# Side-chain swaps in a minibinder against the TRAF6 MATH domain

Target, the MATH domain of TNF receptor-associated factor 6 (TRAF6) from Cercocebus atys: NGIYIWKIGNFGMHLKCQEEEKPVVIHSPGFYTGKPGYKLCMRLHLQLPTAQRCANYISLFVHTMQGEYDSHLPWPFQGTIRLTILDQSEAPVRQNHEEIMDAKPDLLAFQRPTIPRNPKGFGYVTFMHLEALRQRTFIKDDTLLVRCEV

Starting minibinder, 64 residues: NEEEKFFDKMEKLLEELAKENGLSEEEIEELKKSQKLYPDPDSDEKELEKFVQSYIKKYKKRRR

Here is the predicted structure of the unmutated complex.
């Protein structure tokens, strides 16, 4: 199974931008689910305080990307994608924030992309409320850890 | 904002398609409250309908 951990440093700066009602949209580097494997990336938003129903939420999406193994892989992408914001507390009290999604092969988001990054993503507009970040050690050394497991 | 317009569109579509699929008003409200997974907000209408239909189907399957 492919596991990628996205380290988002300077997270306090991003939170400050969100509090100041400045847009925060961040893309992860591309990563492979294996060798051979699919190339993916993640897109994270900090929804503005004025965004009504999605105010103060973290949005998290996955995008397929053109990868070097694509001609040898099944398309559309199928399978389960596990997305996690890691609780960096010391064991045993850790409690991650996690959602599991199944690919929807009929959607464009899961087709083999014809440009470097599939412009259609799939994920969660309300993945995790920013207030929940205060309750544990999700941010440590000014860094948020986002794990994608395929 | 763009995300709110998306939520309004998704909620309206969910209500319409759930009703067409025989869900009660109580089931529709439960479905709206439980919805967390979304396609990209800039998806076209066909993509949104596919997503909502699959979501309703999954909800009905879980209830049974």
């Amino acid at each position: 199974n492919g596991i990628y951990i996205w380290k988002i440093g300077n997270f306090g700066m991003h939170l400050k931008c969100q509090e100041e009602e400045k847009p925060v949209v961040i893309h992860s580097p591309g990563f492979y689910t294996g060798k051979p494997g699919y190339k993916l990336c993640m897109r994270l938003h900090l929804q503005l305080p004025t965004a009504q129903r999605c105010a103060n939420y973290i949005s998290l999406f996955v995008h397929t990307m053109q990868g070097e193994y694509d001609s040898h892989l099944p398309w559309p992408f199928q399978g389960t994608i596990r997305l996690t914001i890691l609780d960096q507390s010391e064991a045993p009290v850790r409690q991650n924030h996690e959602e599991i999604m199944d690919a929807k092969p009929d959607l464009l988001a899961f087709q083999r992309p014809t440009i470097p990054r599939n412009p259609k993503g799939f994920g969660y507009v309300t993945f995790m409320h920013l207030e929940a970040l205060r309750q544990r050690t999700f941010i440590k050394d000014d860094t948020l850890l986002v794990r994608c497991e395929v | 904002n763009e995300e709110e317009k998306f939520f309004d569109k998704m909620e309206k579509l969910l209500e319409e398609l759930a009703k067409e699929n025989g869900l009660s008003e109580e089931e529709i409200e439960e479905l709206k409250k439980s919805q967390k997974l979304y396609p990209d907000p800039d998806s076209d209408e066909k993509e949104l309908e596919k997503f909502v239909q699959s979501y309703i189907k999954k909800y009905k399957k879980r209830r049974r």

The target site includes a strand, F122 to Y124, together with R43, F61, E99 and M101 on other strands. Its loops supply basic side chains (R53, K104, K120) and hydrophobic ones (L107, L108, V125). All structures and outcomes described here are computed predictions, with no binding measurements behind them.

Each mutant is built from and compared with the reference, the best design so far. The first reference is the starting design, which cannot be placed on the target with confidence.

## N1->D, D8->K, E11->D and K57->R

The mutant carrying N1->D, D8->K, E11->D and K57->R slightly underperforms in silico. It adds an acid at the binder's N terminus, reverses a charge in helix 1 and makes conservative changes in helices 1 and 3. Neither design docks reliably, so contacts cannot explain the difference.

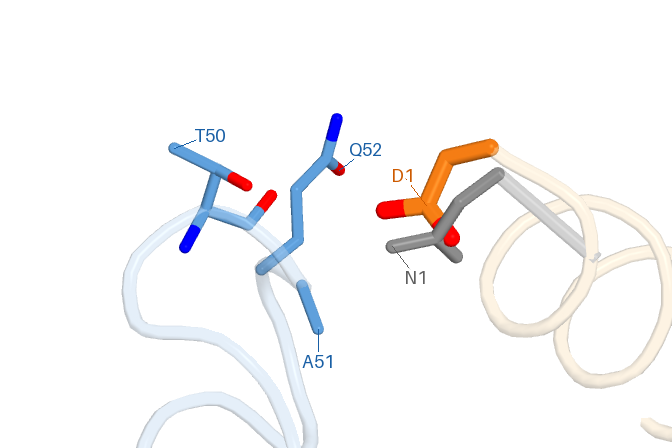
Binder swap N1->D, with the old side chain in gray, the new one in orange and target T50, A51 and Q52 in blue. Here and below, any dashes link polar atoms that lie close in one sampled model; some don't hold up in repeat predictions, and the text doesn't count them.

## E4->H, Y38->F, D42->W and K50->Y

Together, E4->H, Y38->F, D42->W and K50->Y leave the prediction essentially unchanged. Three charged binder residues become aromatic and loop position 38 loses its hydroxyl, but the extra rings produce no defined binding mode.

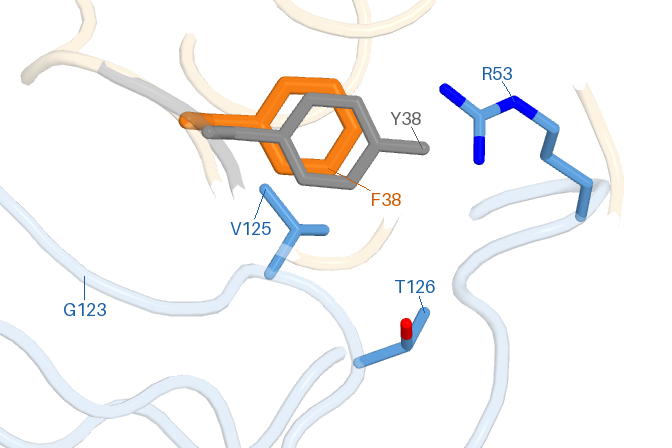
Binder swap Y38->F with target R53, G123, V125 and T126.

## E4->Q, F7->W and F51->V

The calculation disfavors the combination of E4->Q, F7->W and F51->V. Binder helix 1 loses an acid and gains a larger ring, while helix 3 trades a ring for a small branched side chain. Placement remains uncertain, leaving the cause open.

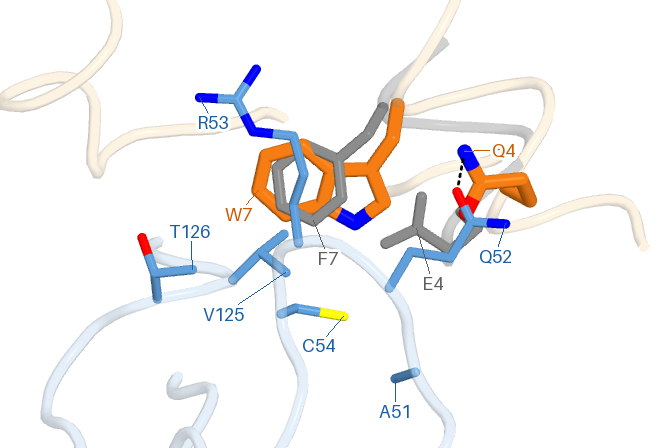
Binder swaps F7->W and E4->Q with target Q52, R53, C54 and V125.

## F7->L, D8->N and Y38->Q

With F7->L, D8->N and Y38->Q, predicted binding stays about level. The binder gives up two rings and a negative charge and still has no dependable orientation.

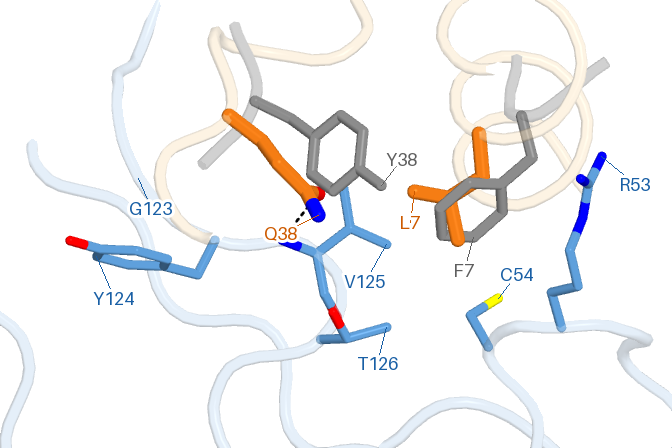
Binder swaps F7->L and Y38->Q with target R53, C54, G123 and V125.

## F7->E, K36->V and K50->Y

The mutant with F7->E, K36->V and K50->Y is predicted to bind worse. An acid replaces a hydrophobic ring in binder helix 1, and the loop and helix 3 each lose a lysine. The complex is too uncertain to implicate any contact.

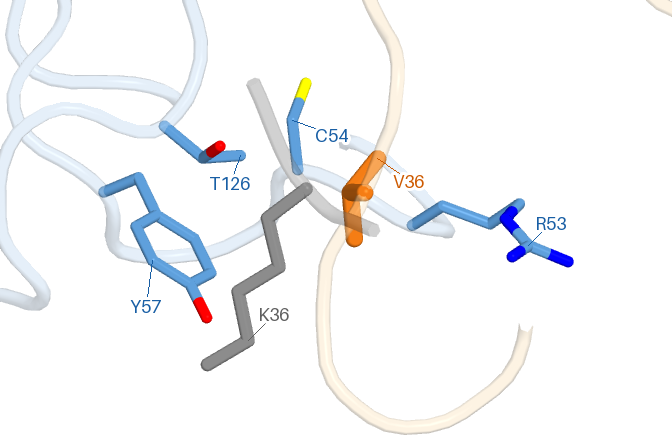
Binder swap K36->V, with the old binder laid onto the new pose, and target R53, C54, Y57 and T126.

## E3->V, Y38->A and E47->D

Combining E3->V, Y38->A and E47->D brings neither a predicted gain nor a loss. Removing a helix 1 acid, trimming the loop tyrosine and shortening a helix 3 acid leave the binder's position unresolved. The starting design remains the reference.

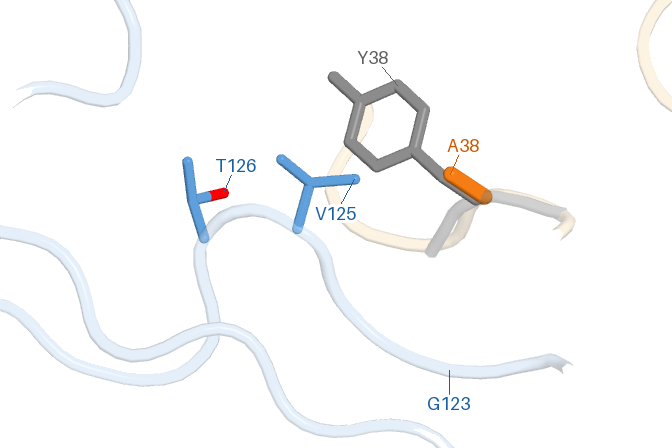
Binder swap Y38->A with target G123, V125 and T126.

## P41->L

The single swap P41->L outperforms the starting design in silico and is carried forward. The new leucine, in the binder's loop, makes no persistent contact with the target, so direct packing does not explain the gain. Removing proline's backbone constraint may help the neighboring residues settle against the target strand, at least in this sequence background.

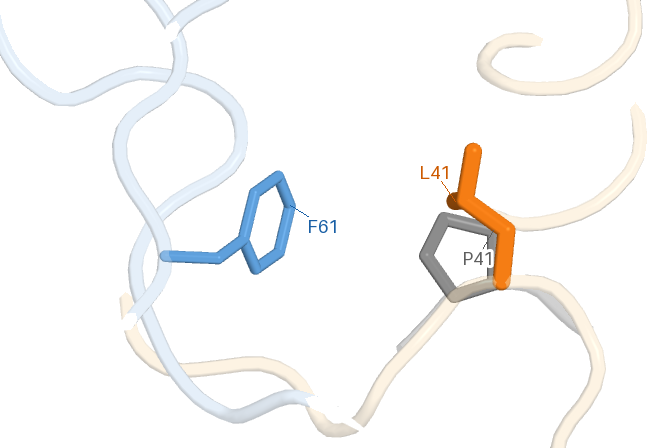
Binder swap P41->L with target F61.

## L37->K, P39->F and D40->S

The loop swaps L37->K, P39->F and D40->S leave the modelled interaction about as strong as before and are not retained. In the reference, binder L37 rests on target M101 and F122 to Y124, while binder D40 forms a salt bridge with target R43 and a backbone hydrogen bond with target G121.

In the mutant the binder shifts. Its K37 pairs with target E99, its F39 reaches target Y124 as well as F122, and its S40 meets target F61 and bonds backbone to backbone with target G123. Binder Y38 loses its own bond to G123, and binder K36 its bridge to E99. One set of contacts appears to compensate for the other.

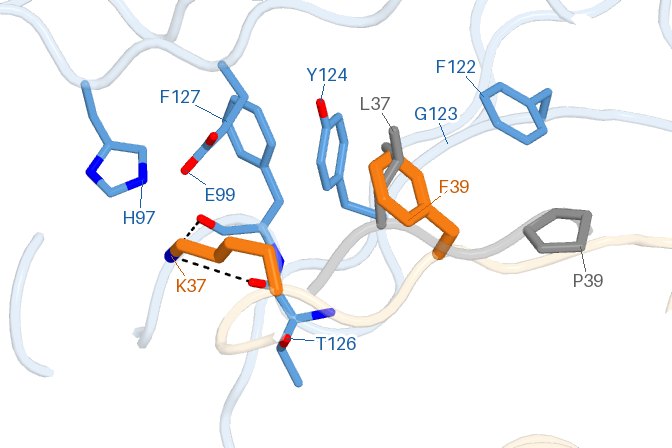
Binder swaps L37->K and P39->F, with the old binder laid onto the new pose, and target E99, F122, Y124 and T126.

## E47->D

On its own, E47->D is roughly neutral in the calculation, and the reference stands. Binder E47, in helix 3, lies against target L108 and hydrogen-bonds to its backbone. The shorter aspartate loses that bond but touches both target L107 and L108. Packing contacts from binder E3, E4 and P39 also lapse, at no evident net cost.

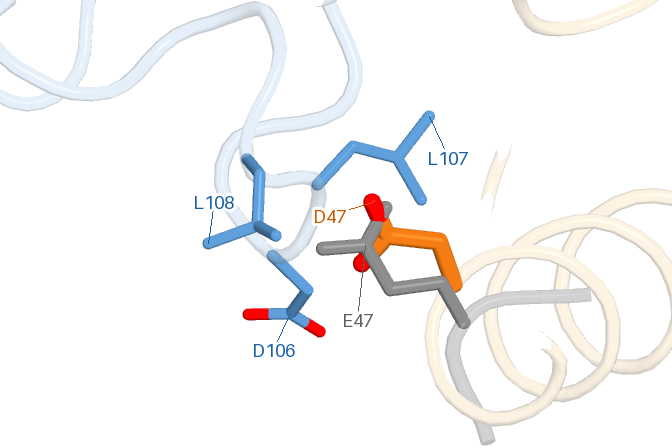
Binder swap E47->D with target D106, L107 and L108.

## L37->A, Y38->V, D44->E and S54->I

The set L37->A, Y38->V, D44->E and S54->I gives a large predicted gain, and this mutant becomes the reference. Binder A37 touches the same target residues as the leucine did, and V38 keeps the backbone bond to target G123, suggesting that neither position needs bulk. In helix 3, I54 packs against target K104, which serine only grazed, plausibly using the lysine's hydrocarbon stem. Position 44 makes no lasting contact in either form.

Binder Q35 also takes over from K36 at target E99 and Y124, and bonds to the backbone of target T126. A closer loop fit and the added helix packing may both contribute, but no swap is isolated.

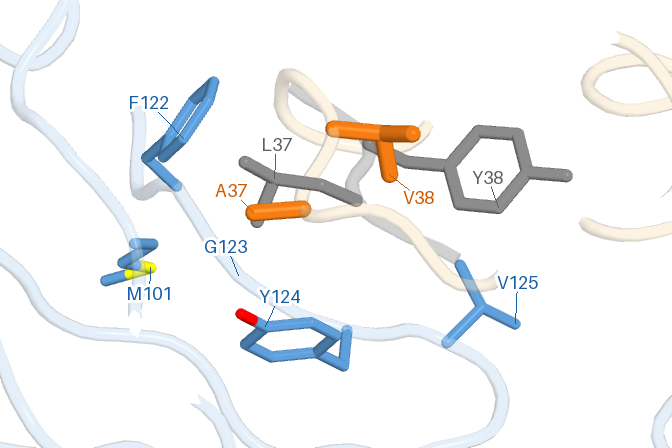
Binder swaps L37->A and Y38->V with target M101, F122, G123 and Y124.

## E47->D on the updated reference

This time E47->D is strongly disfavored by the calculation. Like glutamate, the aspartate contacts target L107 and L108 and bonds to the L108 backbone, so local contacts do not explain the loss. Elsewhere, binder E3 loses its hydrogen bond to target Q47, and binder Q35 and D40 lose packing against target E99 and K120, respectively. Holding the bond with a shorter side chain may pull the binder out of position, a cost it might have escaped earlier by letting that bond go.

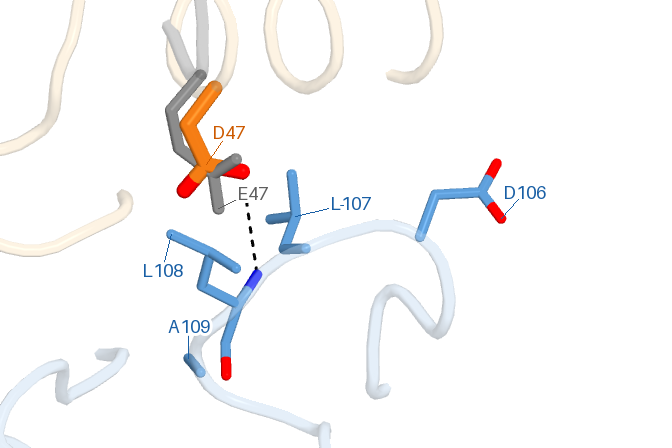
Binder swap E47->D with target D106 to A109.

## E11->D, L17->F and K58->E

The mutant combining E11->D, L17->F and K58->E is predicted to bind better, and all three swaps are kept. Binder K58 places a positive charge near target K104, whereas E58 forms a salt bridge with it. Binder D11 preserves the bridge to target R53, position 17 stays off the interface, and binder Q35 gains a hydrogen bond to target E99. Turning repulsion into attraction is a plausible explanation, although the swaps are not tested separately.

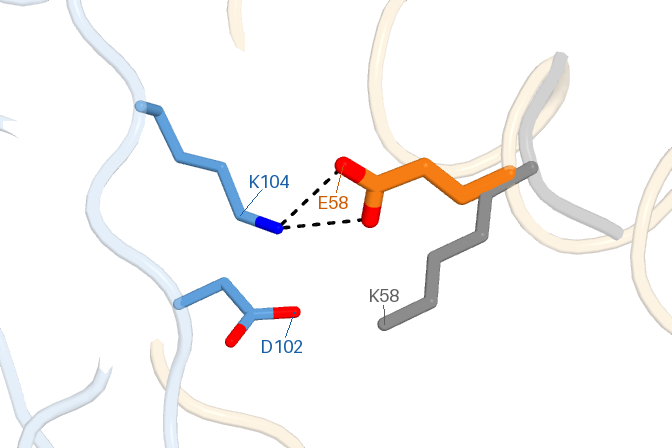
Binder swap K58->E with target D102 and K104.

## E4->Q, F7->L, E47->Y and E58->Y

With E4->Q, F7->L, E47->Y and E58->Y, the modelled interaction gets far weaker. In the reference, binder E4 and E58 form salt bridges with target R53 and K104, respectively. Binder F7 covers target R53, C54 and V125, and binder E47 bonds to the backbone of target L108. The mutant no longer docks convincingly, perhaps because both contacting helices lose anchors at once.

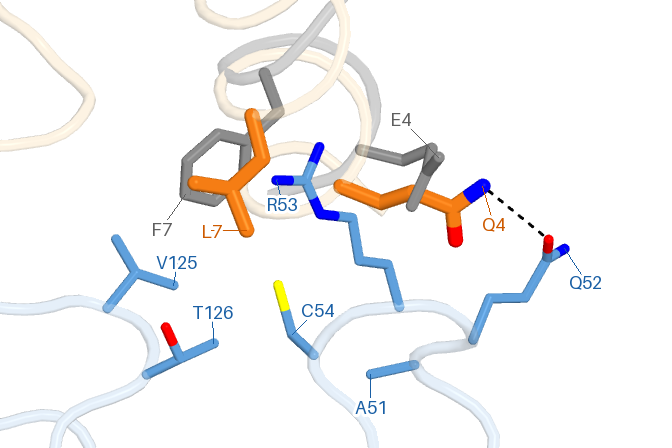
Binder swaps F7->L and E4->Q with target Q52, R53, C54 and V125.

## D8->N, V38->A and L41->P

The mutant bearing D8->N, V38->A and L41->P roughly ties with the reference in silico and does not replace it. Binder N8 holds target R53 through a hydrogen bond instead of a salt bridge, and A38 retains the backbone bond to target G123. The restored proline sits against target F61 and V125, where leucine only brushed V125. Leucine at binder position 41 thus appears dispensable in this background, despite its earlier benefit.

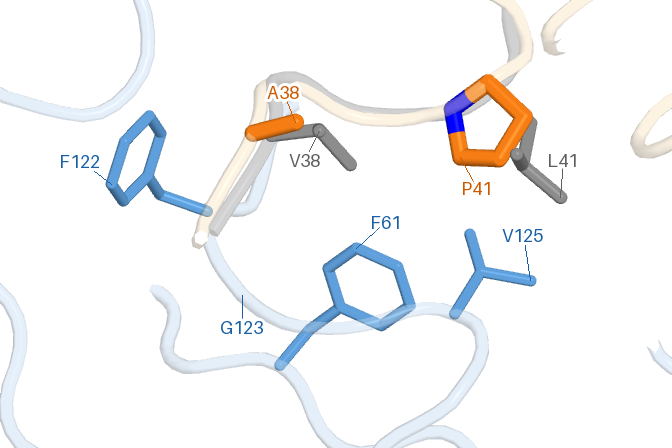
Binder swaps V38->A and L41->P with target F61, F122, G123 and V125.

## D8->K, V38->Y, E47->D and Y55->N

A large predicted loss follows from D8->K, V38->Y, E47->D and Y55->N. Lysine at binder position 8 forfeits the salt bridge to target R53, and binder E4 also loses contacts with that arginine. Binder Y38 and D47 keep their positions' bonds to the target backbone, while N55 only skims target K104. New contacts from binder N1 and K36 evidently do not compensate. The charge reversal may hurt, but E47->D, costly alone in a similar background, could also account for the result.

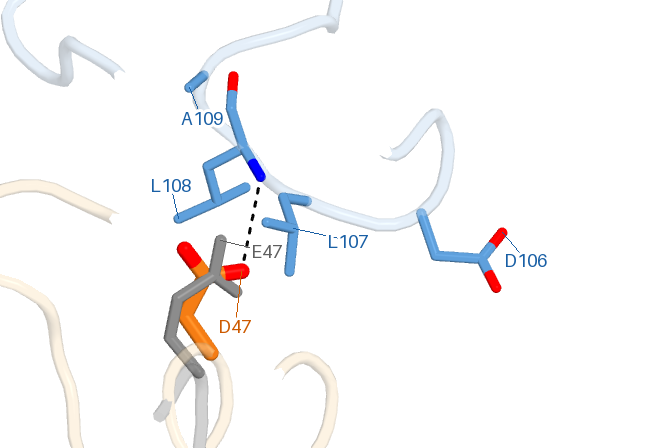
Binder swap E47->D with target D106 to A109.

## P41->L, L37->A, Y38->V, D44->E, S54->I, E11->D, L17->F and K58->E together

The best design overall carries these eight swaps. It is predicted to bind far better than the starting design, and its interface is modelled with confidence.

Final sequence: NEEEKFFDKMDKLLEEFAKENGLSEEEIEELKKSQKAVPDLDSEEKELEKFVQIYIKEYKKRRR

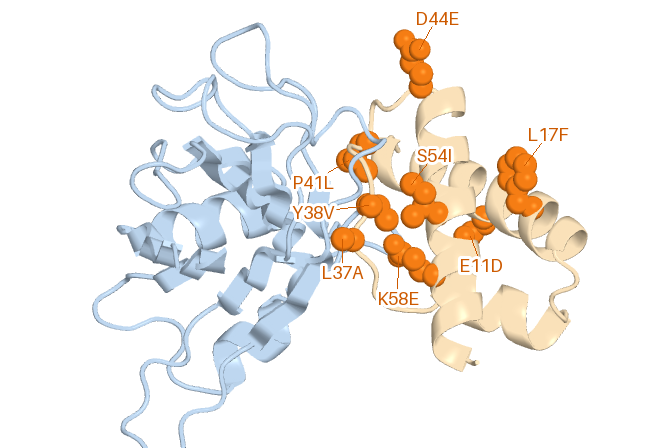
The whole final complex, with the target in pale blue, the binder in pale orange and side chains that differ from the start as orange spheres.

The predictions favor a binder loop laid along the target strand, with backbone bonds from binder positions 38 and 40 to target G123 and G121. Small side chains suffice at 37 and 38. Flanking them, polar Q35 engages target E99 and T126, and acidic D40 and D42 pair with target R43 and K120.

On binder helix 1, the favored design surrounds target R53 with acids at 4, 8 and 11 and a phenylalanine at 7. On helix 3, it uses glutamate at 47 to reach the backbone of target L108, F51 to cover target L107 and F122, and hydrophobic I54 with acidic E58 to hold target K104.

The calculations argue against shortening binder E47 in this arrangement. With less certainty, because the swaps come in groups, they also disfavor placing lysines opposite target R53 or K104 and replacing several helix anchors together.